# Binding an exposed strand edge on fungal prefoldin subunit 6

An exposed β-strand offers a binder backbone hydrogen bonds, but water can satisfy the same groups, so a partner generally needs to bury nonpolar surface around them too. At this site on fungal prefoldin subunit 6, the strand belongs to a largely hydrophobic hairpin, flanked by helices and an acidic loop. The problem was to pair with the backbone while suiting both kinds of neighbor.

Target sequence: MHFPLKLYMSSLSTVEAKLEAESKAFQVIQKELSQVIETRQRLESQQQENELVNKEFEHLDDESSIYKLIGPVLVKQERGEAVTNVKNRLNLITSEIERVEKQLTELTKKSELKKQEIAKLQMEYQQFLAAKK

Starting minibinder, 92 residues: SSYRERLRRALEEADEFYRELRRMGYSREEAQRIINALREIARDPNITAEQAAGHLRRVFGDYIPEKVAFRIVEILRIVHPEVGAIMGAAMQ

Backbone model:
Amino acid sequence: MHFPLKLYMSSLSTVEAKLEAESKAFQVIQKELSQVIETRQRLESQQQENELVNKEFEHLDDESSIYKLIGPVLVKQERGEAVTNVKNRLNLITSEIERVEKQLTELTKKSELKKQEIAKLQMEYQQFLAAKK
Amino acid sequence: SSYRERLRRALEEADEFYRELRRMGYSREEAQRIINALREIARDPNITAEQAAGHLRRVFGDYIPEKVAFRIVEILRIVHPEVGAIMGAAMQ
């Protein structure tokens, strides 16, 4: 009724090593999730800022020009170019938010799969410990 | 005209400008921020054109509609003729 100690310790050591590796991989995924969430928050702030600029255009009548302060001087700006530039920035920001949402979805799936693998390894580890008794 | 008389006239024009901004569709809060910036500029007897522009930058985004820009310069020309001349130098 004696298991070879070397074989039993080798199998337990293998589960411990795999559990450590998967735990480190999970930590990396959590760090990446944090970074992507911060990026999304920054992009949402940029979107709100540009929506405020676009709201300022609502105060334009159909034929008026727009002005910009360059130093202390008010200088006439091309209305069509300014409107186009704001719309292009909003479109770019919206596309970046969509890309970040896809990253969040992918990282969340990876995180869940790693959680499941860690849970399986933890159960295997406890089974090895119980058999040792 | 004395600075005090010019200030009085400019503040009267600012009160009318508030009502104009409201008719243009500015919210009460937006119109008040714009008028408060103008009052701060008007009430500083030694303000420079660069300092006046600083006040306006803090209230406006990148762009100022033409009617709003012209009214700002008109009011500034009343109270601070040199500042108004500099700020409106490219407006014709």

All structures and effects on binding described here were computed, not measured.

In the starting model, the binder's Ile64 and Glu66 paired with the backbone of target Tyr67 and Ser65, while its Met87 paired with target Leu74 on the hairpin's other strand. Binder Tyr63 lay between the hairpin and the helices. Each round of changes was made to the working design, meaning the best binder so far.

## Proline at 50, histidine at 63, glutamate at 67

With proline in place of Glu50, histidine in place of Tyr63 and glutamate in place of Lys67, the first design scored far below the start. It had no reliable bound pose. Tyr63 had packed among target Val53, Phe57, Ile66, Lys68, Gln77, Ala82 and Val86, a mostly nonpolar pocket that a smaller, more polar ring might fill poorly. Lys67 had formed a salt bridge with target Asp61, which glutamate would tend to repel. No single change could be blamed.

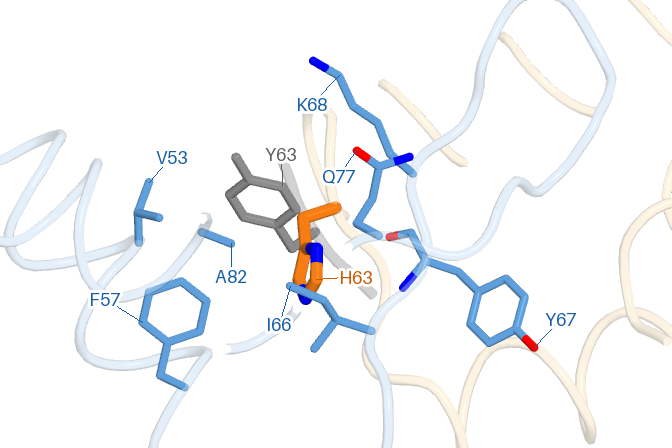
Histidine (orange) in place of Tyr63 (gray), overlaid on the earlier pose, with target residues including Val53, Phe57 and Ile66 in blue. Throughout, dashed lines are the polar contacts of just the one model drawn; the text goes by what most predictions agree on, which may be fewer bonds.

## Leucine at 53, glutamate at 64, tyrosine at 69

Leucine in place of Ala53, glutamate in place of Ile64 and tyrosine in place of Ala69 came out far behind the start in the prediction. The binder could not be placed with confidence. Ala53 had sat against target Leu69 and Pro72, and Ala69 against target Tyr67, so larger side chains may have crowded the hairpin. Glutamate also brought a charge to the pairing strand, where shedding water could be costly.

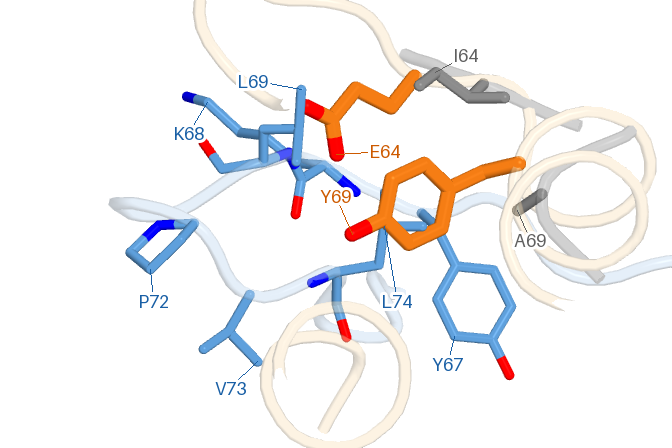
Glutamate in place of Ile64 and tyrosine in place of Ala69, overlaid on the earlier pose near target Tyr67, Leu69 and Leu74.

## Methionine at 56, leucine at 63, valine at 91

Methionine in place of Leu56, leucine in place of Tyr63 and valine in place of Met91 were together computed to be unfavorable, and the start remained the working design. The new pose was uncertain. Leu56 had only grazed target Leu69, whereas Tyr63 had occupied the pocket and Met91 had covered target Tyr67 and Leu74. Shortening the latter two plausibly cost packing, even though the replacements were hydrophobic.

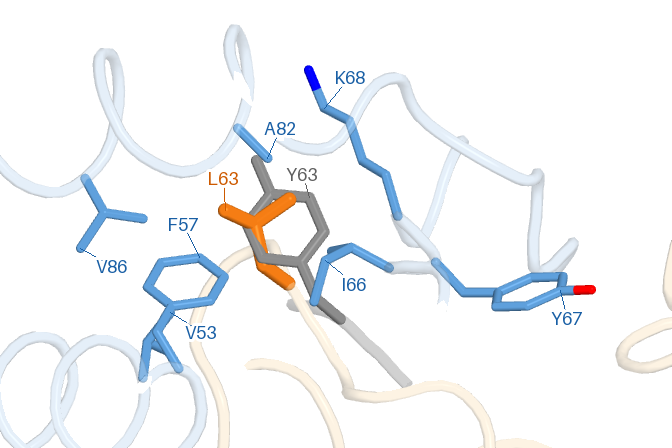
Leucine in place of Tyr63, with target Val53, Phe57, Ile66 and Val86.

## Histidine at 61, isoleucine at 65, phenylalanine at 88

A design with histidine in place of Gly61, isoleucine in place of Pro65 and phenylalanine in place of Gly88 outperformed the start in silico and became the working design. From a loop position that had made no lasting contact, His61 reached target Glu49 and Leu52. On the binder's strand, Pro65 had touched only target Leu60. Ile65 kept that contact, added target Glu56 and His59, and formed a backbone hydrogen bond to Glu56, presumably through the amide hydrogen that proline lacks.

Position 88 made no steady target contact before or after. Elsewhere, binder Glu66 gained hydrogen bonds to target Ser65, while packing on target Pro72 and Leu74 thinned. Positions 61 and 65 seemed the likelier contributors, but neither change was isolated.

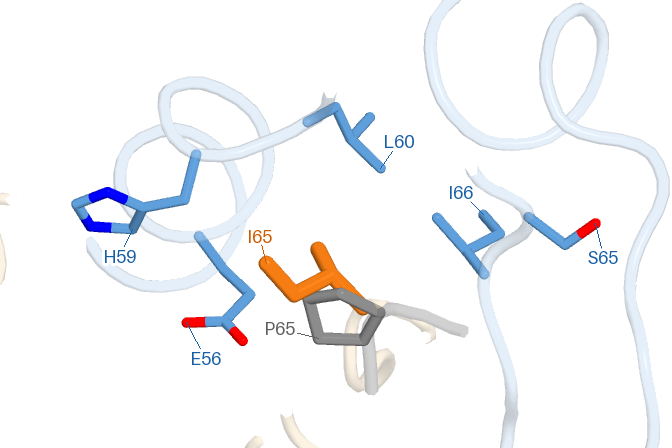
Isoleucine in place of Pro65, with target Glu56, His59 and Leu60.

## Isoleucine at 91

Isoleucine in place of Met91 scored about level with the working design and was not kept. This loop residue near the binder's C-terminus still lay against target Tyr67 and Leu74, although its backbone hydrogen bond to Tyr67 disappeared. Hydrophobic coverage may have been enough, perhaps helped by new packing of binder Ile64 on target Leu69 and binder Ala69 on target Leu74.

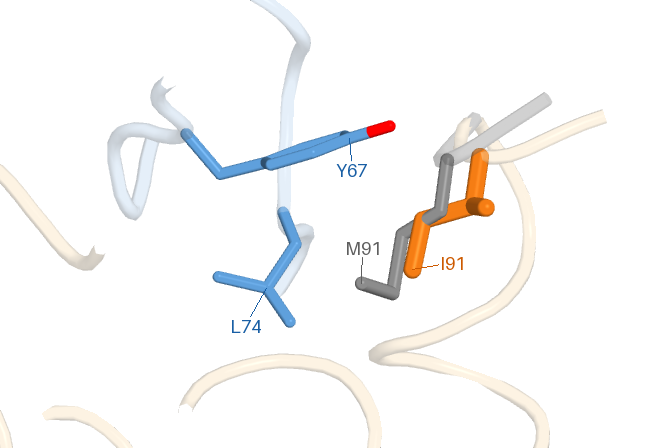
Isoleucine in place of Met91, beside target Tyr67 and Leu74.

## Histidine at 91

Histidine in place of Met91 scored below the working design. Like isoleucine, it lost the backbone hydrogen bond, but it also left target Leu74, and binder Ala69 shifted from target Tyr67 to Leu74. The comparison suggested that a polar ring covered this patch less well than a sizable aliphatic chain.

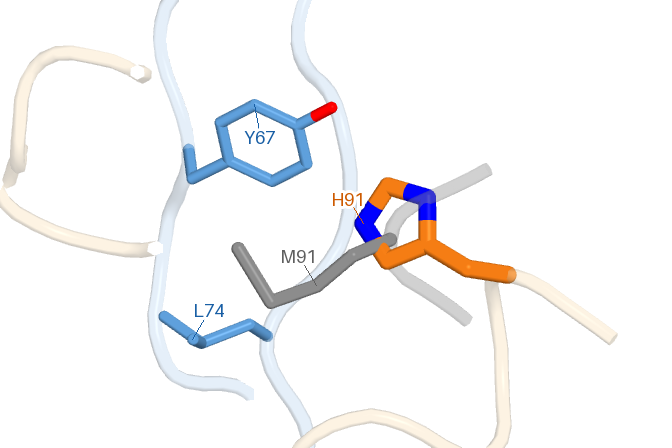
Histidine in place of Met91, beside target Tyr67 and Leu74.

## Valine at 61, asparagine at 66, tyrosine at 91

Combining valine in place of His61, asparagine in place of Glu66 and tyrosine in place of Met91 was computed to be strongly unfavorable. Val61 only brushed the target helix that histidine had leaned on. Asn66 preserved the backbone pairing with target Ser65 but lost the additional hydrogen bonds to it. Tyr91 touched target Tyr67 without engaging Leu74. Several modest losses may have added up.

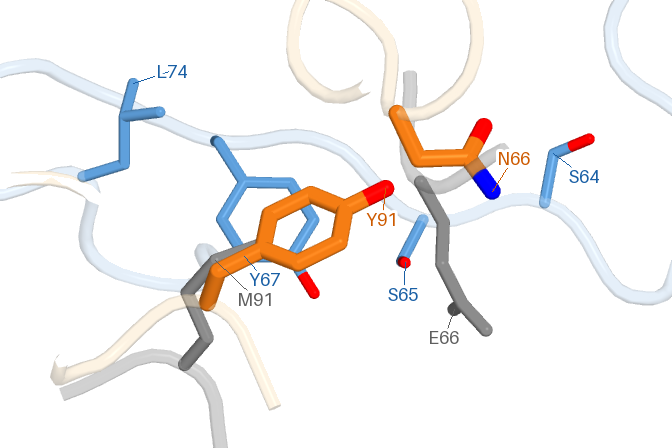
Asparagine in place of Glu66 and tyrosine in place of Met91, with target Ser65, Tyr67 and Leu74.

## Lysine at 64

Lysine in place of Ile64, on its own, fell far behind in the prediction. No dependable pose emerged. Isoleucine had paired with target Tyr67 through its backbone, which lysine could in principle also do, so that contact did not explain the loss. A β-branched, nonpolar side chain may have supported the strand and sheltered the pairing, a reading also consistent with the earlier design carrying glutamate here.

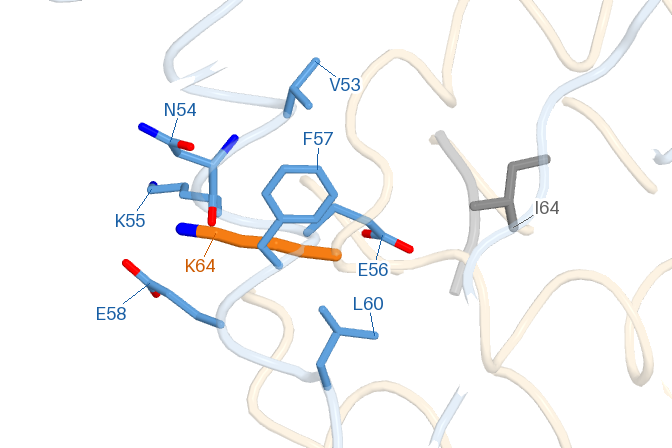
Lysine in place of Ile64, overlaid on the earlier pose, with target Val53, Glu56, Phe57 and Leu60.

## Serine at 33

Serine in place of Arg33 left the prediction essentially unchanged and was not carried forward. The arginine, on the binder's second helix, had merely skimmed target Leu52, and serine made no persistent contact. There was apparently little to lose at this edge.

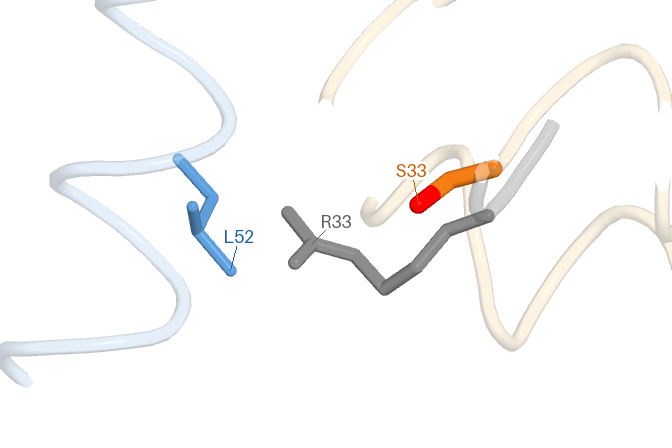
Serine in place of Arg33, near target Leu52.

## Histidine at 63, serine at 65, arginine at 70

Histidine in place of Tyr63, serine in place of Ile65 and arginine in place of Phe70 underperformed by a wide margin in silico. The binder's placement became doubtful. Each change made a packing residue more polar: Tyr63 in the pocket, Ile65 against target Glu56, His59 and Leu60, and Phe70 against target Tyr67. Lost nonpolar burial was a reasonable explanation for the set.

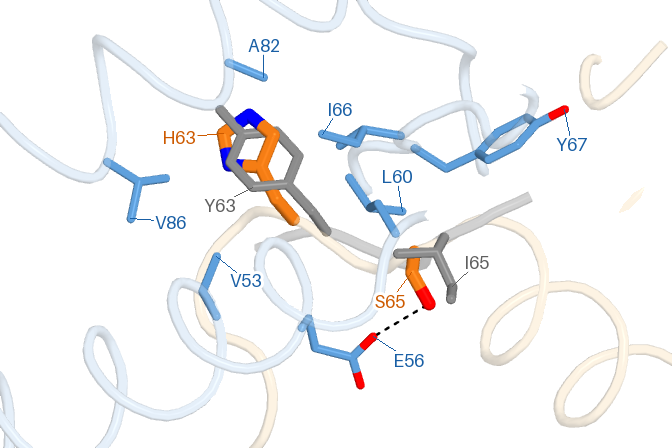
Histidine in place of Tyr63 and serine in place of Ile65, with target Val53, Glu56, Leu60 and Ile66.

## Threonine at 65, tyrosine at 66, tryptophan at 86

The design with threonine in place of Ile65, tyrosine in place of Glu66 and tryptophan in place of Ile86 scored far below the working design. Without a trustworthy pose, only the old contacts offered clues. Threonine kept the branching but had less hydrocarbon for target Leu60. The large rings may have fitted poorly where Glu66 had bonded to target Ser65 and Ile86 had met target Pro72.

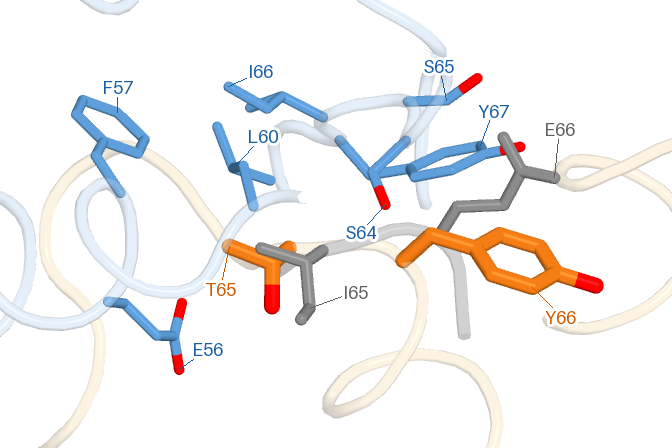
Threonine in place of Ile65 and tyrosine in place of Glu66, with target Glu56, Leu60, Ser65 and Tyr67.

## Phenylalanine at 65

Phenylalanine in place of Ile65 came out behind in the prediction. The ring reached target Val53, Phe57 and Ile66, but the position lost its contact with target His59 and its backbone hydrogen bond to Glu56. Binder Tyr26 also lost its hydrogen bond to target Glu56 and its packing on His59, and binder Phe60 came away from Glu56. The extra bulk seemed to disturb the fit along this helix, and a new hydrogen bond from binder His61 to target Glu49 did not compensate.

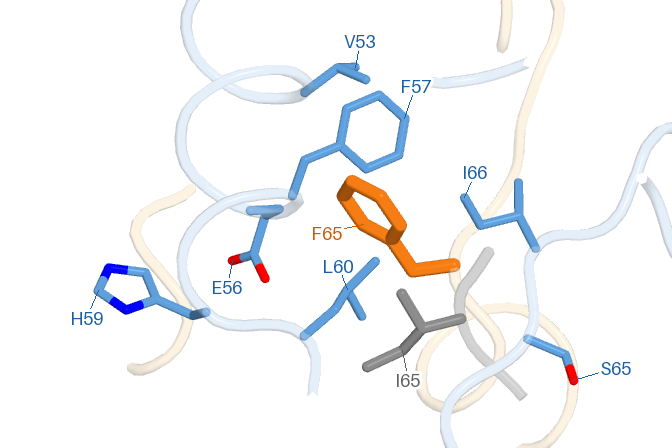
Phenylalanine in place of Ile65, among target Val53, Glu56, Phe57, His59 and Leu60.

## Tryptophan at 53 and 63, glutamine at 69

Tryptophan in place of both Ala53 and Tyr63, with glutamine in place of Ala69, was computed to be highly unfavorable. No convincing complex resulted. The alanines had rested against target Leu69 and Tyr67, and the tyrosine was already closely surrounded. Overcrowding was plausible at any of these positions.

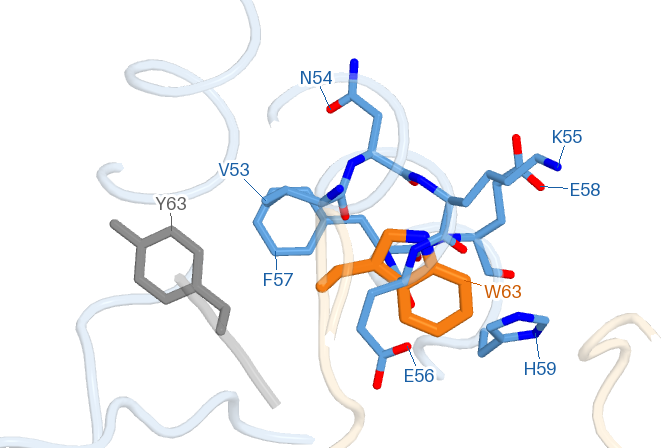
Tryptophan in place of Tyr63, overlaid on the earlier pose, with target Val53, Glu56 and Phe57.

## Lysine at 49, leucine at 53, valine at 66

With lysine in place of Ala49, leucine in place of Ala53 and valine in place of Glu66, the binder underperformed heavily in silico. Its pose was unresolved. The alanines on its third helix had faced target Pro72 and Leu69, where longer chains might hold the hairpin away. Valine could also have disturbed the start of the fourth helix, where the backbone met target Ser65.

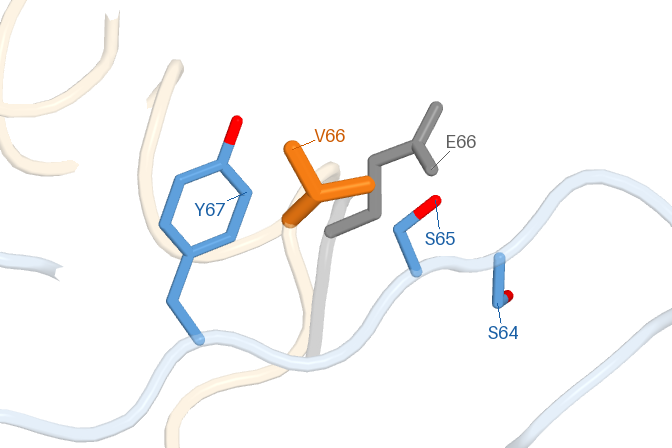
Valine in place of Glu66, with target Ser64, Ser65 and Tyr67.

## Serine at 74

Serine in place of Glu74 scored above the working design and was carried forward. Neither residue, on the binder's fourth helix, made steady contact with the target, so direct contacts did not explain the gain. Elsewhere, binder Asp62 gained a backbone pairing with target Leu69, binder Ala53 regained target Pro72, and binder His61 moved from target Leu52 to Val53. Binder Leu56 left target Leu69, and binder Glu66 lost a hydrogen bond to target Ser65. An indirect adjustment that extended the strand pairing was one possibility.

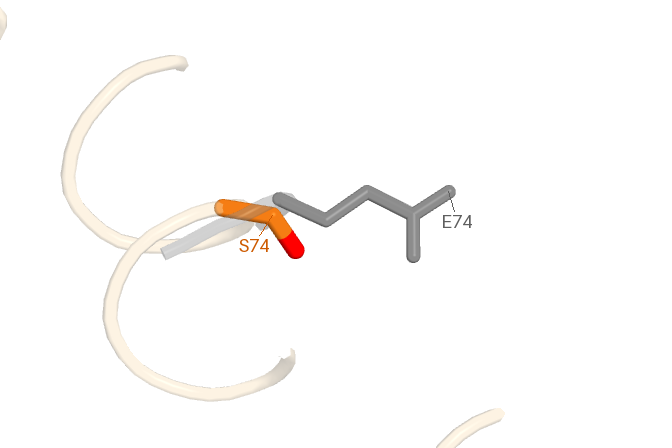
Serine in place of Glu74, with no target residue near enough to be drawn.

## Valine at 52, serine at 66, glutamine at 67

Valine in place of Ala52, serine in place of Glu66 and glutamine in place of Lys67 came out ahead of the Ser74 working design in the prediction, and all were kept. Lys67 no longer had a steady partner by this stage, whereas Gln67 hydrogen-bonded to target Asp61 and Ser64. Ser66 preserved glutamate's contacts with target Ser65 and Tyr67 while removing a negative charge near the acidic loop. Val52 made no consistent target contact. Binder Met87 regained its packing on target Leu74, and binder Arg57 lost its hydrogen bond to target Gly71. A better polar match to the loop seemed likely, though the changes were not separated.

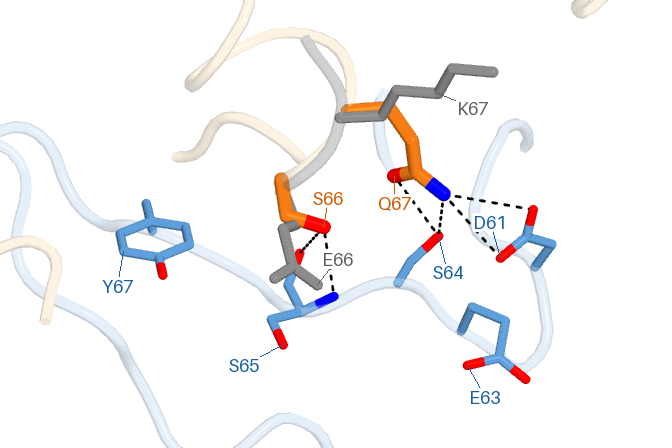
Serine in place of Glu66 and glutamine in place of Lys67, with target Asp61, Ser64, Ser65 and Tyr67.

## The accumulated changes

That last design was the best overall, scoring far above the start with a confidently predicted interface. It carried Val52, His61, Ile65, Ser66, Gln67, Ser74 and Phe88.

Final sequence: SSYRERLRRALEEADEFYRELRRMGYSREEAQRIINALREIARDPNITAEQVAGHLRRVFHDYIISQVAFRIVSILRIVHPEVGAIMFAAMQ

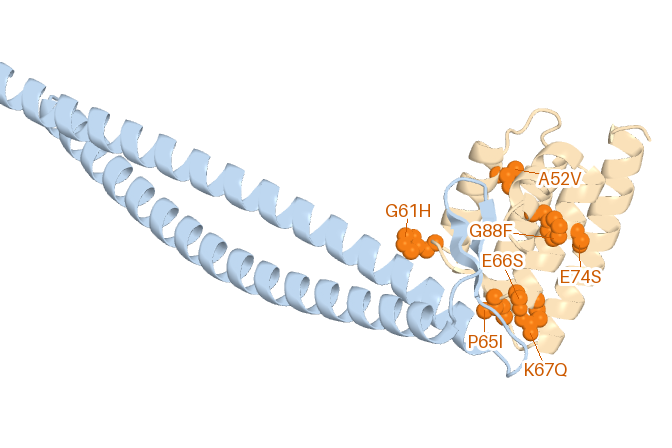
The whole final complex, with the target in pale blue, the binder in pale orange and side chains that differ from the start as orange spheres.

## What this target wants from a binder

The predictions favored backbone pairing from binder positions 62, 64 and 66 to target Leu69, Tyr67 and Ser65, surrounded by well-fitted nonpolar side chains. On the binder, single changes supported isoleucine over lysine at 64, isoleucine over phenylalanine at 65, and methionine or isoleucine over histidine at 91. Serine was also favored over glutamate at 74, for no evident direct reason.

Less certainly, because they were tested only in combinations, the favored binders had tyrosine at 63 for the pocket, histidine at 61 against the helix, and neutral polar residues at 66 and 67, specifically serine and glutamine, beside the acidic loop. They kept alanine at 49, 53 and 69, and used Phe70 and Ile86 to cover the hairpin.

The predictions argued against charge at 64, polar replacements at the packing positions, and extra bulk where the binder's helices approached the hairpin. Reaching more of the target was not favored when it came at the expense of the contacts around target Glu56 and His59.